Researcher: The target is ComK, a competence protein from Staphylococcus, possibly just one domain of it. The binder is a nanobody, numbered sequentially along its chain.

Target sequence: MTPIAKLLYFKSVIGPENLTISQFTTHQFTYPSTINNTLHYFLETHQKSYTLQIKQARQILKIRKFVPIYVKKDIILFPLKTQRAPIQYYINAHMITGLKSQGPQTIIFFENGFHITN

Starting nanobody: EVQLQASGGGLVQAGGSLRLSCAASGSIFNYFRMAWYRQSPGKERELVAKSIFGFTYYADSVKGRFTISNDAAKNTVDLQMNSLKPEDTAVYYCNAFSLAKRGGGLDLSDVWGQGTQVTVSS

This is the structural model for those sequences.
């Protein structure tokens, strides 16, 4: 039986060429694009529109900022950024199991034991 | 400081129902994830149900019998438990992931309530 790949997050790698890492429980991919462009592409591969998902989420949740993006039942992408920085992550809220404060940062834990620090 | 307070536990016969409530000291709309966990003696705490941005998820053992919901009027997250079985006997805990803005960033935290005992007799 092959382990099932589950999406944990997208991470922006800012540099001379913008890259986006998609991290799964089993592997990762690197996309040669910004995190926003990568999300548009990812949503299209799931037959979704980025603009439509944002509009729908704002209507349903009555929020204007830090809007989650519904892709499917087990993938709900939530943006993370630090103060005065561009978005560094879209995390899959479905896979989060815990949060821990560590000074000015938060450690975000996932089902597979991975973590990120924001 | 945000606090959670779970209530509604008790003793009930198999086949019966109970409704647990988790009262929040701040607005429940500041929480993007709310969850109920349970822990039986000698076992690890397990997820029972969660609500993430209003989407609900259930453990297989309770699916179809339990319903997680928000009550905006009471500012609570409730767990309606129907068709209870002796296996559902446990201490039930509520948990929330809060979201707060600070400057241009986000402050995330993990909050737990005190447990409430549910005992289902045969």
């Amino acid at each position: 039986m092959t382990p099932i790949a589950k999406l944990l997050y997208f991470k922006s790698v800012i540099g001379p060429e913008n890259l986006t890492i998609s991290q799964f429980t089993t592997h990762q991919f690197t996309y040669p694009s910004t995190i926003n462009n990568t999300l548009h592409y990812f949503l299209e591969t799931h037959q979704k529109s980025y603009t439509l998902q944002i509009k729908q989420a704002r209507q349903i949740l009555k929020i204007r900022k830090f809007v989650p993006i519904y892709v499917k039942k087990d993938i709900i992408l939530f943006p993370l950024k630090t103060q005065r920085a561009p978005i560094q992550y879209y995390i899959n809220a479905h896979m989060i199991t815990g949060l821990k404060s560590q000074g000015p940062q938060t450690i975000i834990f996932f089902e597979n034991g991975f973590h990120i620090t924001n | 400081e945000v606090q959670l307070q779970a209530s509604g536990g008790g003793l009930v016969q198999a086949g019966g129902s109970l409704r647990l409530s988790c009262a929040a000291s701040g607005s429940i709309f500041n929480y993007f994830r709310m969850a109920w966990y349970r822990q039986s003696p000698g076992k690890e705490r397990e997820l029972v149900a969660k609500s993430i941005f209003g989407f609900t998820y259930y453990a297989d053992s309770v699916k179809g019998r339990f319903t997680i919901s928000n009550d905006a009027a009471k500012n609570t997250v409730d767990l309606q438990m129907n068709s209870l079985k002796p296996e559902d006997t446990a201490v039930y805990y509520c948990n929330a992931f809060s979201l707060a803005k600070r400057g241009g960033g986000l402050d995330l935290s993990d909050v737990w309530g005190q447990g409430t005992q549910v005992t289902v007799s045969s």

Where does it sit?

Modeller: On a ComK surface of strands, loops and short helical stretches, including Phe66, Ile76, Phe78, Lys81 and His94. Every structure and binding effect here is computed, not measured. Each round mutates the parent sequence, the best design so far.

Researcher: Round one is R33L, Y57L and G104S. Arg33 in CDR1 grazes ComK's Ile96, Tyr57 in CDR2 contacts its Lys73 and His94, and the Gly104 backbone in CDR3 hydrogen-bonds to its Lys81. What happens?

Modeller: Predicted binding is far weaker. No reliable pose emerges, so the contacts cannot explain why.

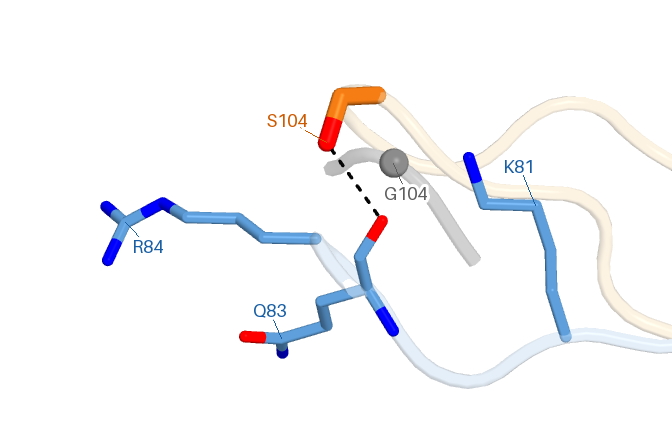
G104S near ComK's Lys81, Gln83 and Arg84, with the old side chain gray, the new orange and target residues blue. Each close-up shows one of several predicted models, with close polar atoms joined by dashes; a bond that most other predictions lack is treated as absent in the text.

Researcher: What about F53M, G105Q and L108Y? Phe53 in CDR2 rests on ComK's Pro68 and Phe78. In CDR3, Gly105 skims the target, and Leu108 meets ComK's Leu99 and Ile108, with a backbone hydrogen bond to its Thr106.

Modeller: This comes out far behind in the prediction. Met53 leaves ComK's Phe78, while Tyr108 swings toward it and abandons the target's Ile108 and Thr106. Both replacements may fit their hydrophobic patches less well.

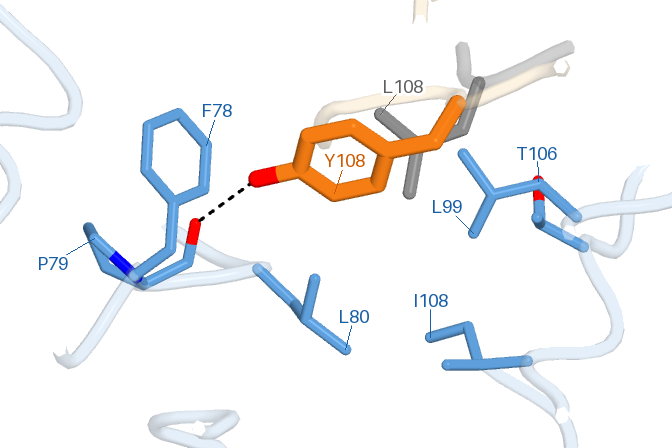
L108Y among ComK's Phe78, Leu80, Leu99 and Ile108.

Researcher: Next are N30I, G105S and D110E. Asn30 in CDR1 has no stable contact, Gly105 has only glancing ones, and Asp110 in CDR3 hydrogen-bonds to the backbone of ComK's Leu99.

Modeller: Predicted binding is stronger, and all three mutations enter the parent sequence. Glu110 keeps that bond, while Ile30 and Ser105 merely brush the target, so the contacts leave the gain unexplained.

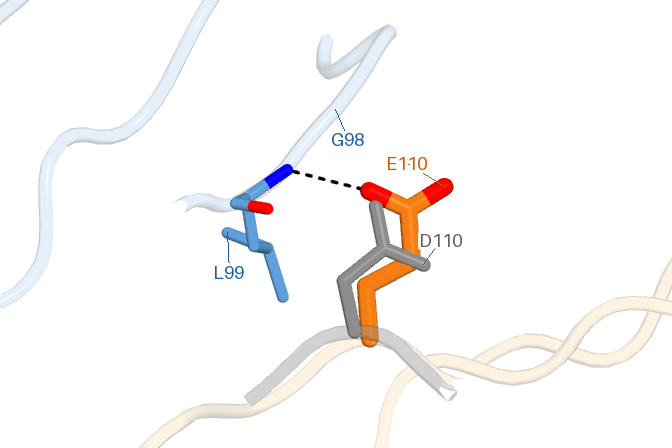
D110E beside ComK's Gly98 and Leu99.

Researcher: And F53W, F97I and S109G? Phe53 now covers ComK's Leu61, Pro68, Ile76 and Phe78. In CDR3, Phe97 lies on ComK's Ile96, Gly98 and Leu99, which Ser109 just grazes.

Modeller: The variant falls far behind in the prediction. Trp53 reaches ComK's Tyr70 but loses its Phe78, and Ile97 hardly touches the target. Shorter, branched isoleucine probably cannot span that stretch.

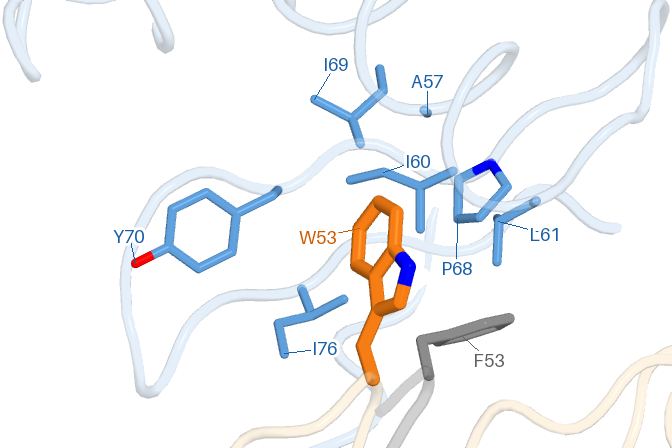
F53W near ComK's Leu61, Pro68, Tyr70 and Ile76.

Researcher: Take I52H, K101Y and E110I. Ile52 in CDR2 sits against ComK's Ile76, Ala93 and His94, Lys101 in CDR3 against its Phe66, and Glu110 bonds to its Leu99 backbone.

Modeller: Predicted binding is much weaker, with no dependable pose. Isoleucine's side chain cannot make that hydrogen bond, and histidine may be too polar at 52, but these are guesses.

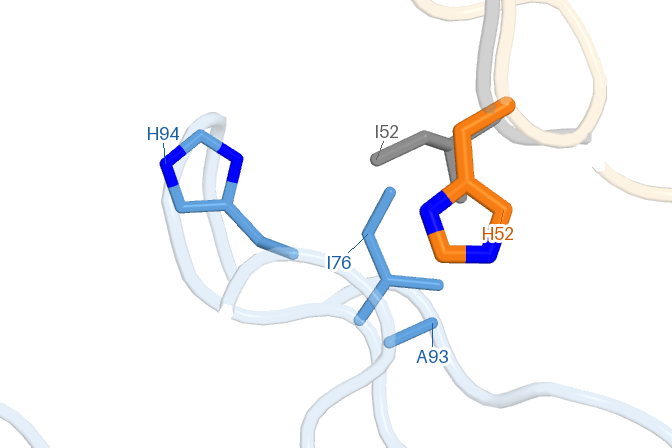
I52H, overlaid on the parent's pose, by ComK's Ile76, Ala93 and His94.

Researcher: How do F55V, F97M and L106T fare? Phe55 in CDR2 touches ComK's Tyr70 and Ile76, Phe97 its Ile96, Gly98 and Leu99, and Leu106 in CDR3 its Phe66 and Phe78.

Modeller: They come out ahead in the prediction and are kept. Val55 and Met97 preserve the old contacts. Thr106 lies against ComK's Phe66 and Leu80 and hydrogen-bonds to its Lys81 backbone, through both main chain and side chain. The nanobody's Phe32 also gains ComK's Ala93 and Ile96. Threonine's hydroxyl plausibly anchors CDR3, though its share isn't isolated.

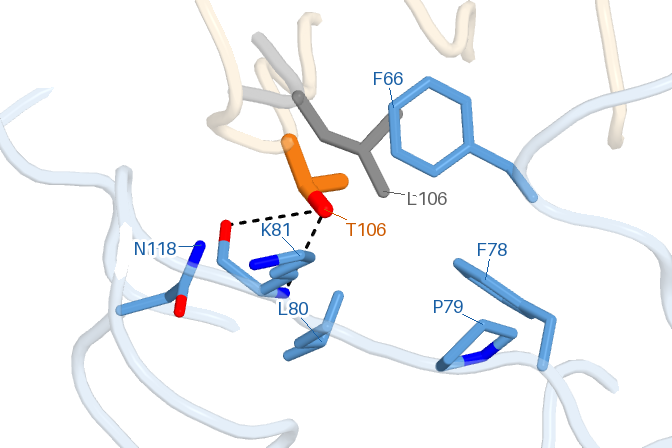
L106T among ComK's Phe66, Leu80 and Lys81.

Researcher: Now I52V, T56P and A100S. Ile52 contacts ComK's Ile76, Ala93 and His94, the Thr56 backbone in CDR2 bonds to its Lys73, and Ala100 in CDR3 grazes its Phe66.

Modeller: Predicted binding is stronger, making this the parent sequence. Val52 gives up ComK's His94, while Pro56 and Ser100 keep their predecessors' contacts. The nanobody's Phe53 gains packing and a backbone hydrogen bond with ComK's Tyr70, and Ile30 reaches ComK's Phe66. A smaller valine and a rigid proline may help CDR2 settle.

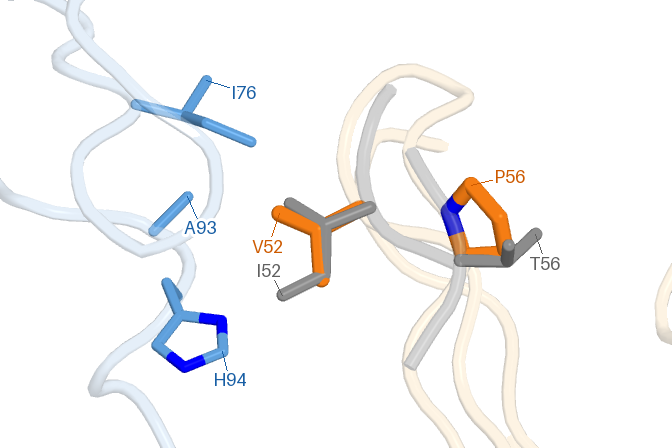
I52V and T56P with ComK's Ile76, Ala93 and His94.

Researcher: What of R33G, L99R and K101D? Arg33 now hydrogen-bonds to ComK's Ile96 backbone, the nanobody's Leu99 in CDR3 rests on ComK's Phe66 and Phe78, and Lys101 also touches that Phe66.

Modeller: They land far behind in the prediction. Asp101 forms a salt bridge with ComK's Lys65, but Gly33 loses contact and Arg99 only skims the aromatic rings. An exposed charge pair probably cannot repay the lost packing and hydrogen bonds.

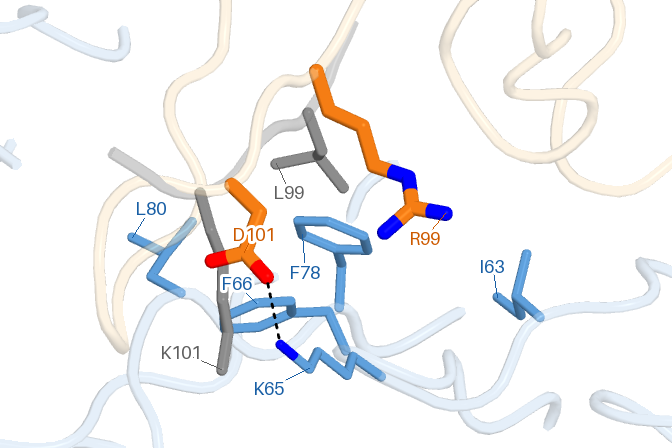
L99R and K101D near ComK's Lys65, Phe66 and Phe78.

Researcher: Consider I30A, F53W and G104L. Ile30 leans on ComK's Lys65 and Phe66, Phe53 fills the patch around its Pro68, Tyr70 and Phe78, and Gly104 brushes its Lys81 to Gln83 loop.

Modeller: Predicted binding is far weaker. Leu104 meets ComK's Gln83, but Ala30 loses contact and Trp53 loses ComK's Tyr70. Alanine seems too short, and tryptophan perhaps too bulky.

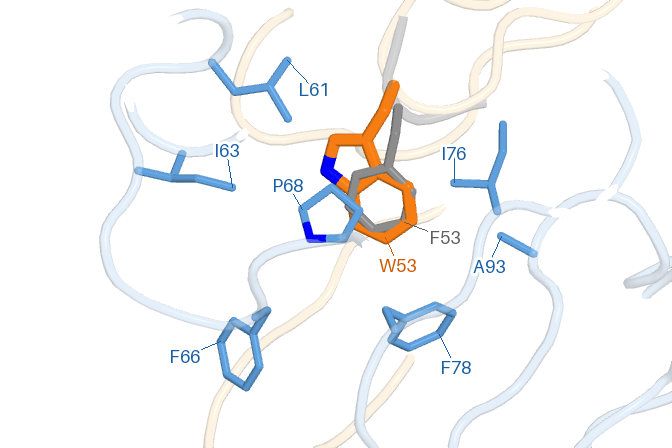
F53W among ComK's Leu61, Pro68, Ile76 and Phe78.

Researcher: Then V55F, P56R and Y57K, all in CDR2? Val55 touches ComK's Tyr70 and Ile76, Pro56 bonds to its Lys73, and Tyr57 rests on its His94.

Modeller: The design comes out far behind in the prediction, without a trustworthy pose. New positive charges near ComK's Lys73 could be repelled, though that is conjecture.

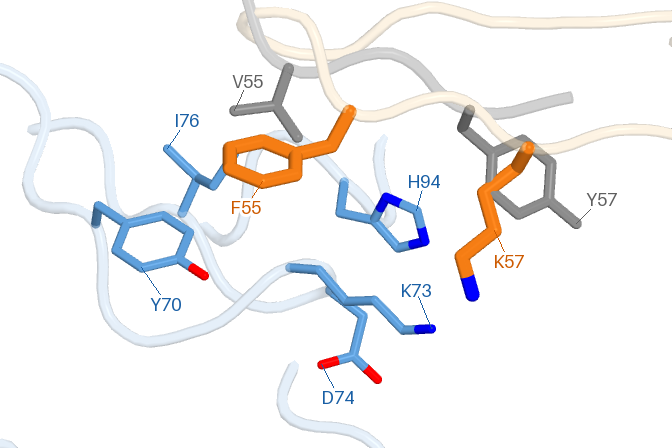
V55F and Y57K near ComK's Tyr70, Lys73 and His94.

Researcher: What about F53N, L99M and L108I? The nanobody's Phe53 and Leu99 share ComK's Phe78, and Leu108 meets ComK's Leu99 and Ile108.

Modeller: Predicted binding is much weaker, and the pose is uncertain. Putting small, polar asparagine on a hydrophobic patch is a plausible cause, but the other mutations may contribute.

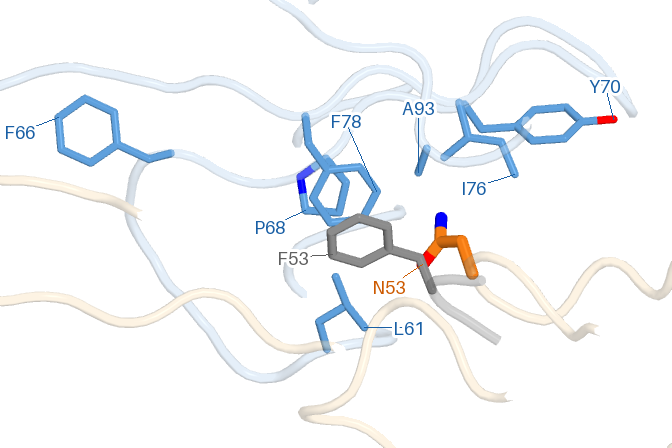
F53N by ComK's Pro68, Tyr70, Ile76 and Phe78.

Researcher: Next come F32Y, G104Q and S109P. Phe32 in CDR1 sits on ComK's Ala93 and Ile96, while Gly104 and Ser109 only graze the target.

Modeller: This variant is far behind in the prediction, and no convincing pose forms. Tyrosine might bury an unpaired hydroxyl, or the CDR3 mutations might restrict the loop.

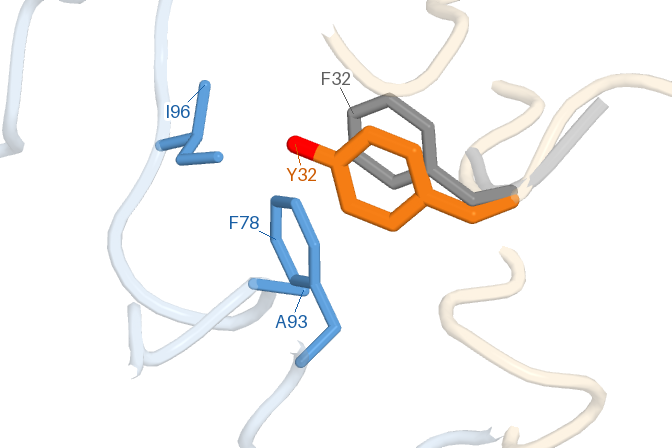
F32Y, overlaid on the parent's pose, near ComK's Phe78, Ala93 and Ile96.

Researcher: And I30N, S105G and T106I? Ile30 touches ComK's Lys65 and Phe66, Ser105 bonds to its Gln83 backbone, and the nanobody's Thr106 to its Lys81 backbone.

Modeller: Predicted binding is far weaker. Asn30 loses contact, and the bonds to ComK's Gln83 and Lys81 vanish, although Ile106 still packs on its Phe66 and Leu80. Losing both hydroxyls probably loosens CDR3.

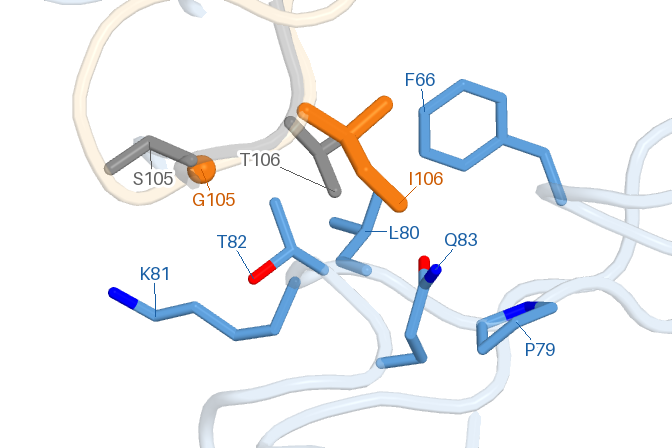
T106I and S105G along ComK's Leu80, Lys81, Thr82 and Gln83.

Researcher: How about Y57F, S105K and T106D? Tyr57 rests on ComK's His94, and the other two positions hold those same backbone bonds.

Modeller: It comes out behind in the prediction, though by less than the previous variant. Phe57 keeps ComK's His94, Lys105 trades its Gln83 for its Asn118, and Asp106 retains the Lys81 bonds. That retention may limit the damage, but the nanobody's Phe53 loses ComK's Tyr70.

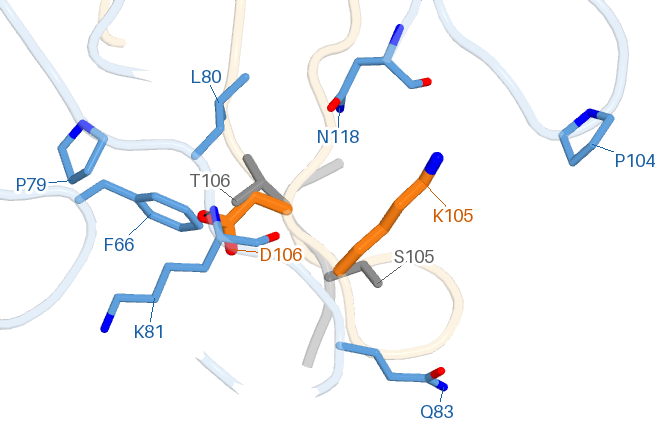
T106D and S105K near ComK's Lys81, Gln83 and Asn118.

Researcher: Take V55R, L108D and E110N. Val55 touches ComK's Tyr70 and Ile76, Leu108 its Leu99 and Ile108, and Glu110 its Leu99 backbone.

Modeller: Predicted binding is much weaker, and the pose shifts. Arg55 and Asn110 keep the old contacts, but Asp108 makes no lasting one. A short, charged side chain likely suits that greasy spot poorly.

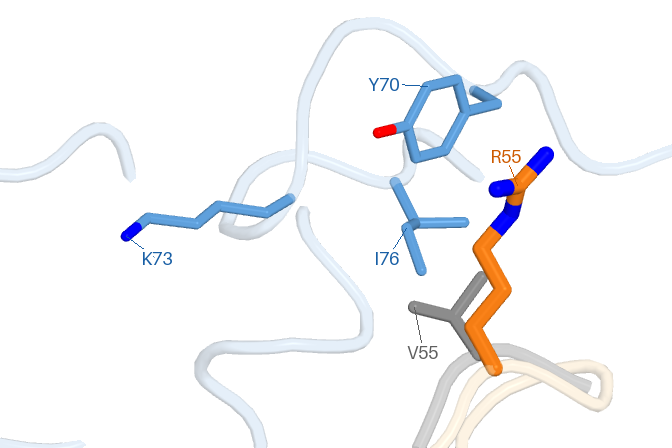
V55R beside ComK's Tyr70, Lys73 and Ile76.

Researcher: What do S100A, K101E and E110D do? Ser100 grazes ComK's Phe66, Lys101 lies against it, and Glu110 bonds to ComK's Leu99 backbone.

Modeller: They put the design far behind in the prediction. Ala100 loses contact, Glu101 exchanges ComK's Phe66 for a salt bridge with its Lys65, and Asp110 loses the hydrogen bond. Aspartate makes that bond in the starting design, so length alone is no explanation.

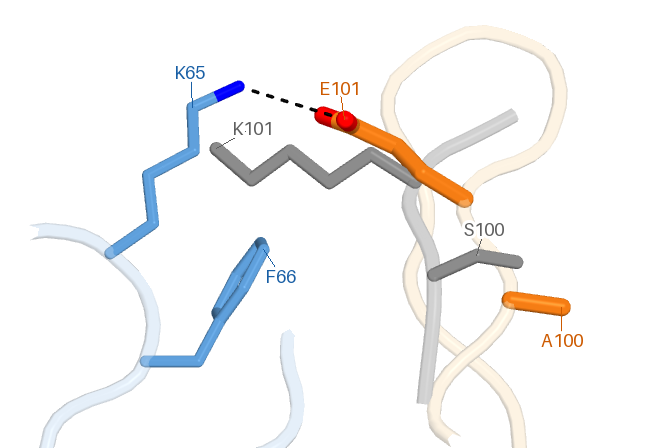
K101E and S100A near ComK's Lys65 and Phe66.

Researcher: Now F53I, L99M and S105Y. Phe53 spans ComK's Leu61, Pro68, Tyr70, Ile76, Phe78 and Ala93, the nanobody's Leu99 meets ComK's Phe66 and Phe78, and Ser105 bonds to ComK's Gln83.

Modeller: Predicted binding is far weaker. Met99 keeps both rings, but Ile53 loses ComK's Pro68, Tyr70 and Ala93, and Tyr105 packs without the hydrogen bond. Hydrophobicity alone seems insufficient at 53.

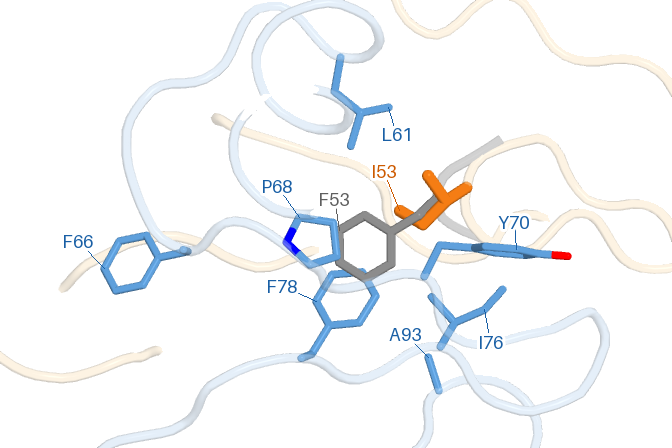
F53I among ComK's Leu61, Pro68, Tyr70 and Phe78.

Researcher: And F32Y, P56L and G104N? Phe32 sits on ComK's Ala93 and Ile96, Pro56 bonds to its Lys73, and Gly104 brushes the loop at its Lys81.

Modeller: The result is far behind in the prediction, with no reliable pose. Both F32Y variants also replace Gly104, so their effects cannot be separated.

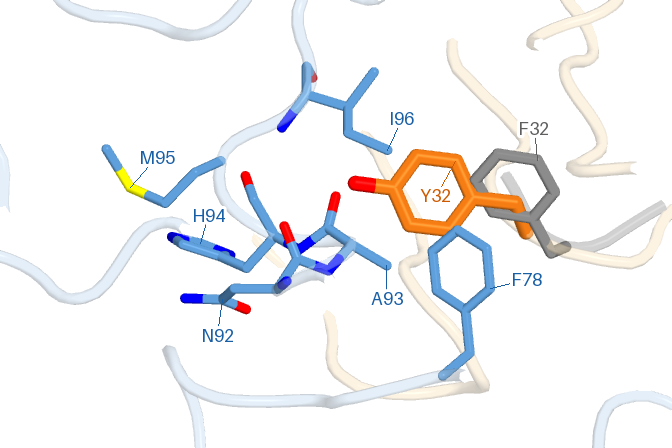
F32Y, overlaid on the parent's pose, by ComK's Ala93, His94 and Ile96.

Researcher: What about L99H, G103L and S105V? The nanobody's Leu99 touches ComK's Phe66 and Phe78, Gly103 in CDR3 grazes ComK's Gln83, and Ser105 bonds to that residue's backbone.

Modeller: Predicted binding is much weaker. His99 loses ComK's Phe66, Leu103 adds little, and Val105 packs without the hydrogen bond. Polarity seems misplaced at 99 and missed at 105.

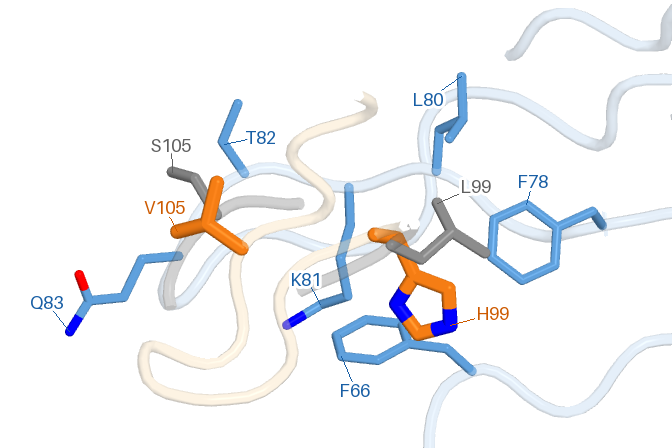
S105V and L99H near ComK's Phe66, Phe78 and Gln83.

Researcher: Which design is best overall?

Modeller: The parent sequence from round seven, carrying N30I, I52V, F55V, T56P, F97M, A100S, G105S, L106T and D110E. Its predicted binding is far stronger than the starting design's, with a confidently modelled interface.

Final nanobody: EVQLQASGGGLVQAGGSLRLSCAASGSIFIYFRMAWYRQSPGKERELVAKSVFGVPYYADSVKGRFTISNDAAKNTVDLQMNSLKPEDTAVYYCNAMSLSKRGGSTDLSEVWGQGTQVTVSS

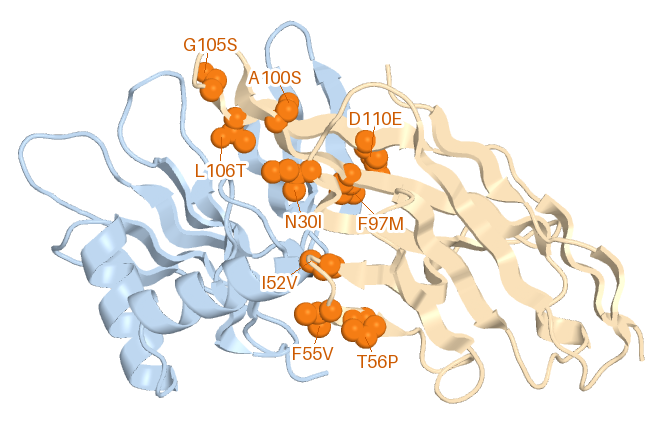
The final complex, with ComK pale blue, the nanobody pale orange and mutated side chains as orange spheres.

Researcher: So what does ComK want from a binder?

Modeller: The predictions favor well-fitted hydrophobic packing edged by hydrogen bonds to its backbone, although grouped mutations make each position's role an inference. They favor phenylalanine at 53 for ComK's patch around Pro68, Tyr70 and Phe78, with compact valines at 52 and 55 and proline at 56. Ile30 and Leu99 of the nanobody cover ComK's Phe66, Phe32 and Met97 its Ile96, and Leu108 its Leu99 and Ile108.

The nanobody's small hydroxyl residues, Ser105 and Thr106, suit ComK's Lys81 to Gln83 loop, while Arg33, Lys50 and Glu110 bond to ComK's backbone at Ile96, His94 and Leu99. The predictions discourage replacing Phe53 or Gly104, putting charge at 99 or 108, and sacrificing packing for a salt bridge to ComK's Lys65.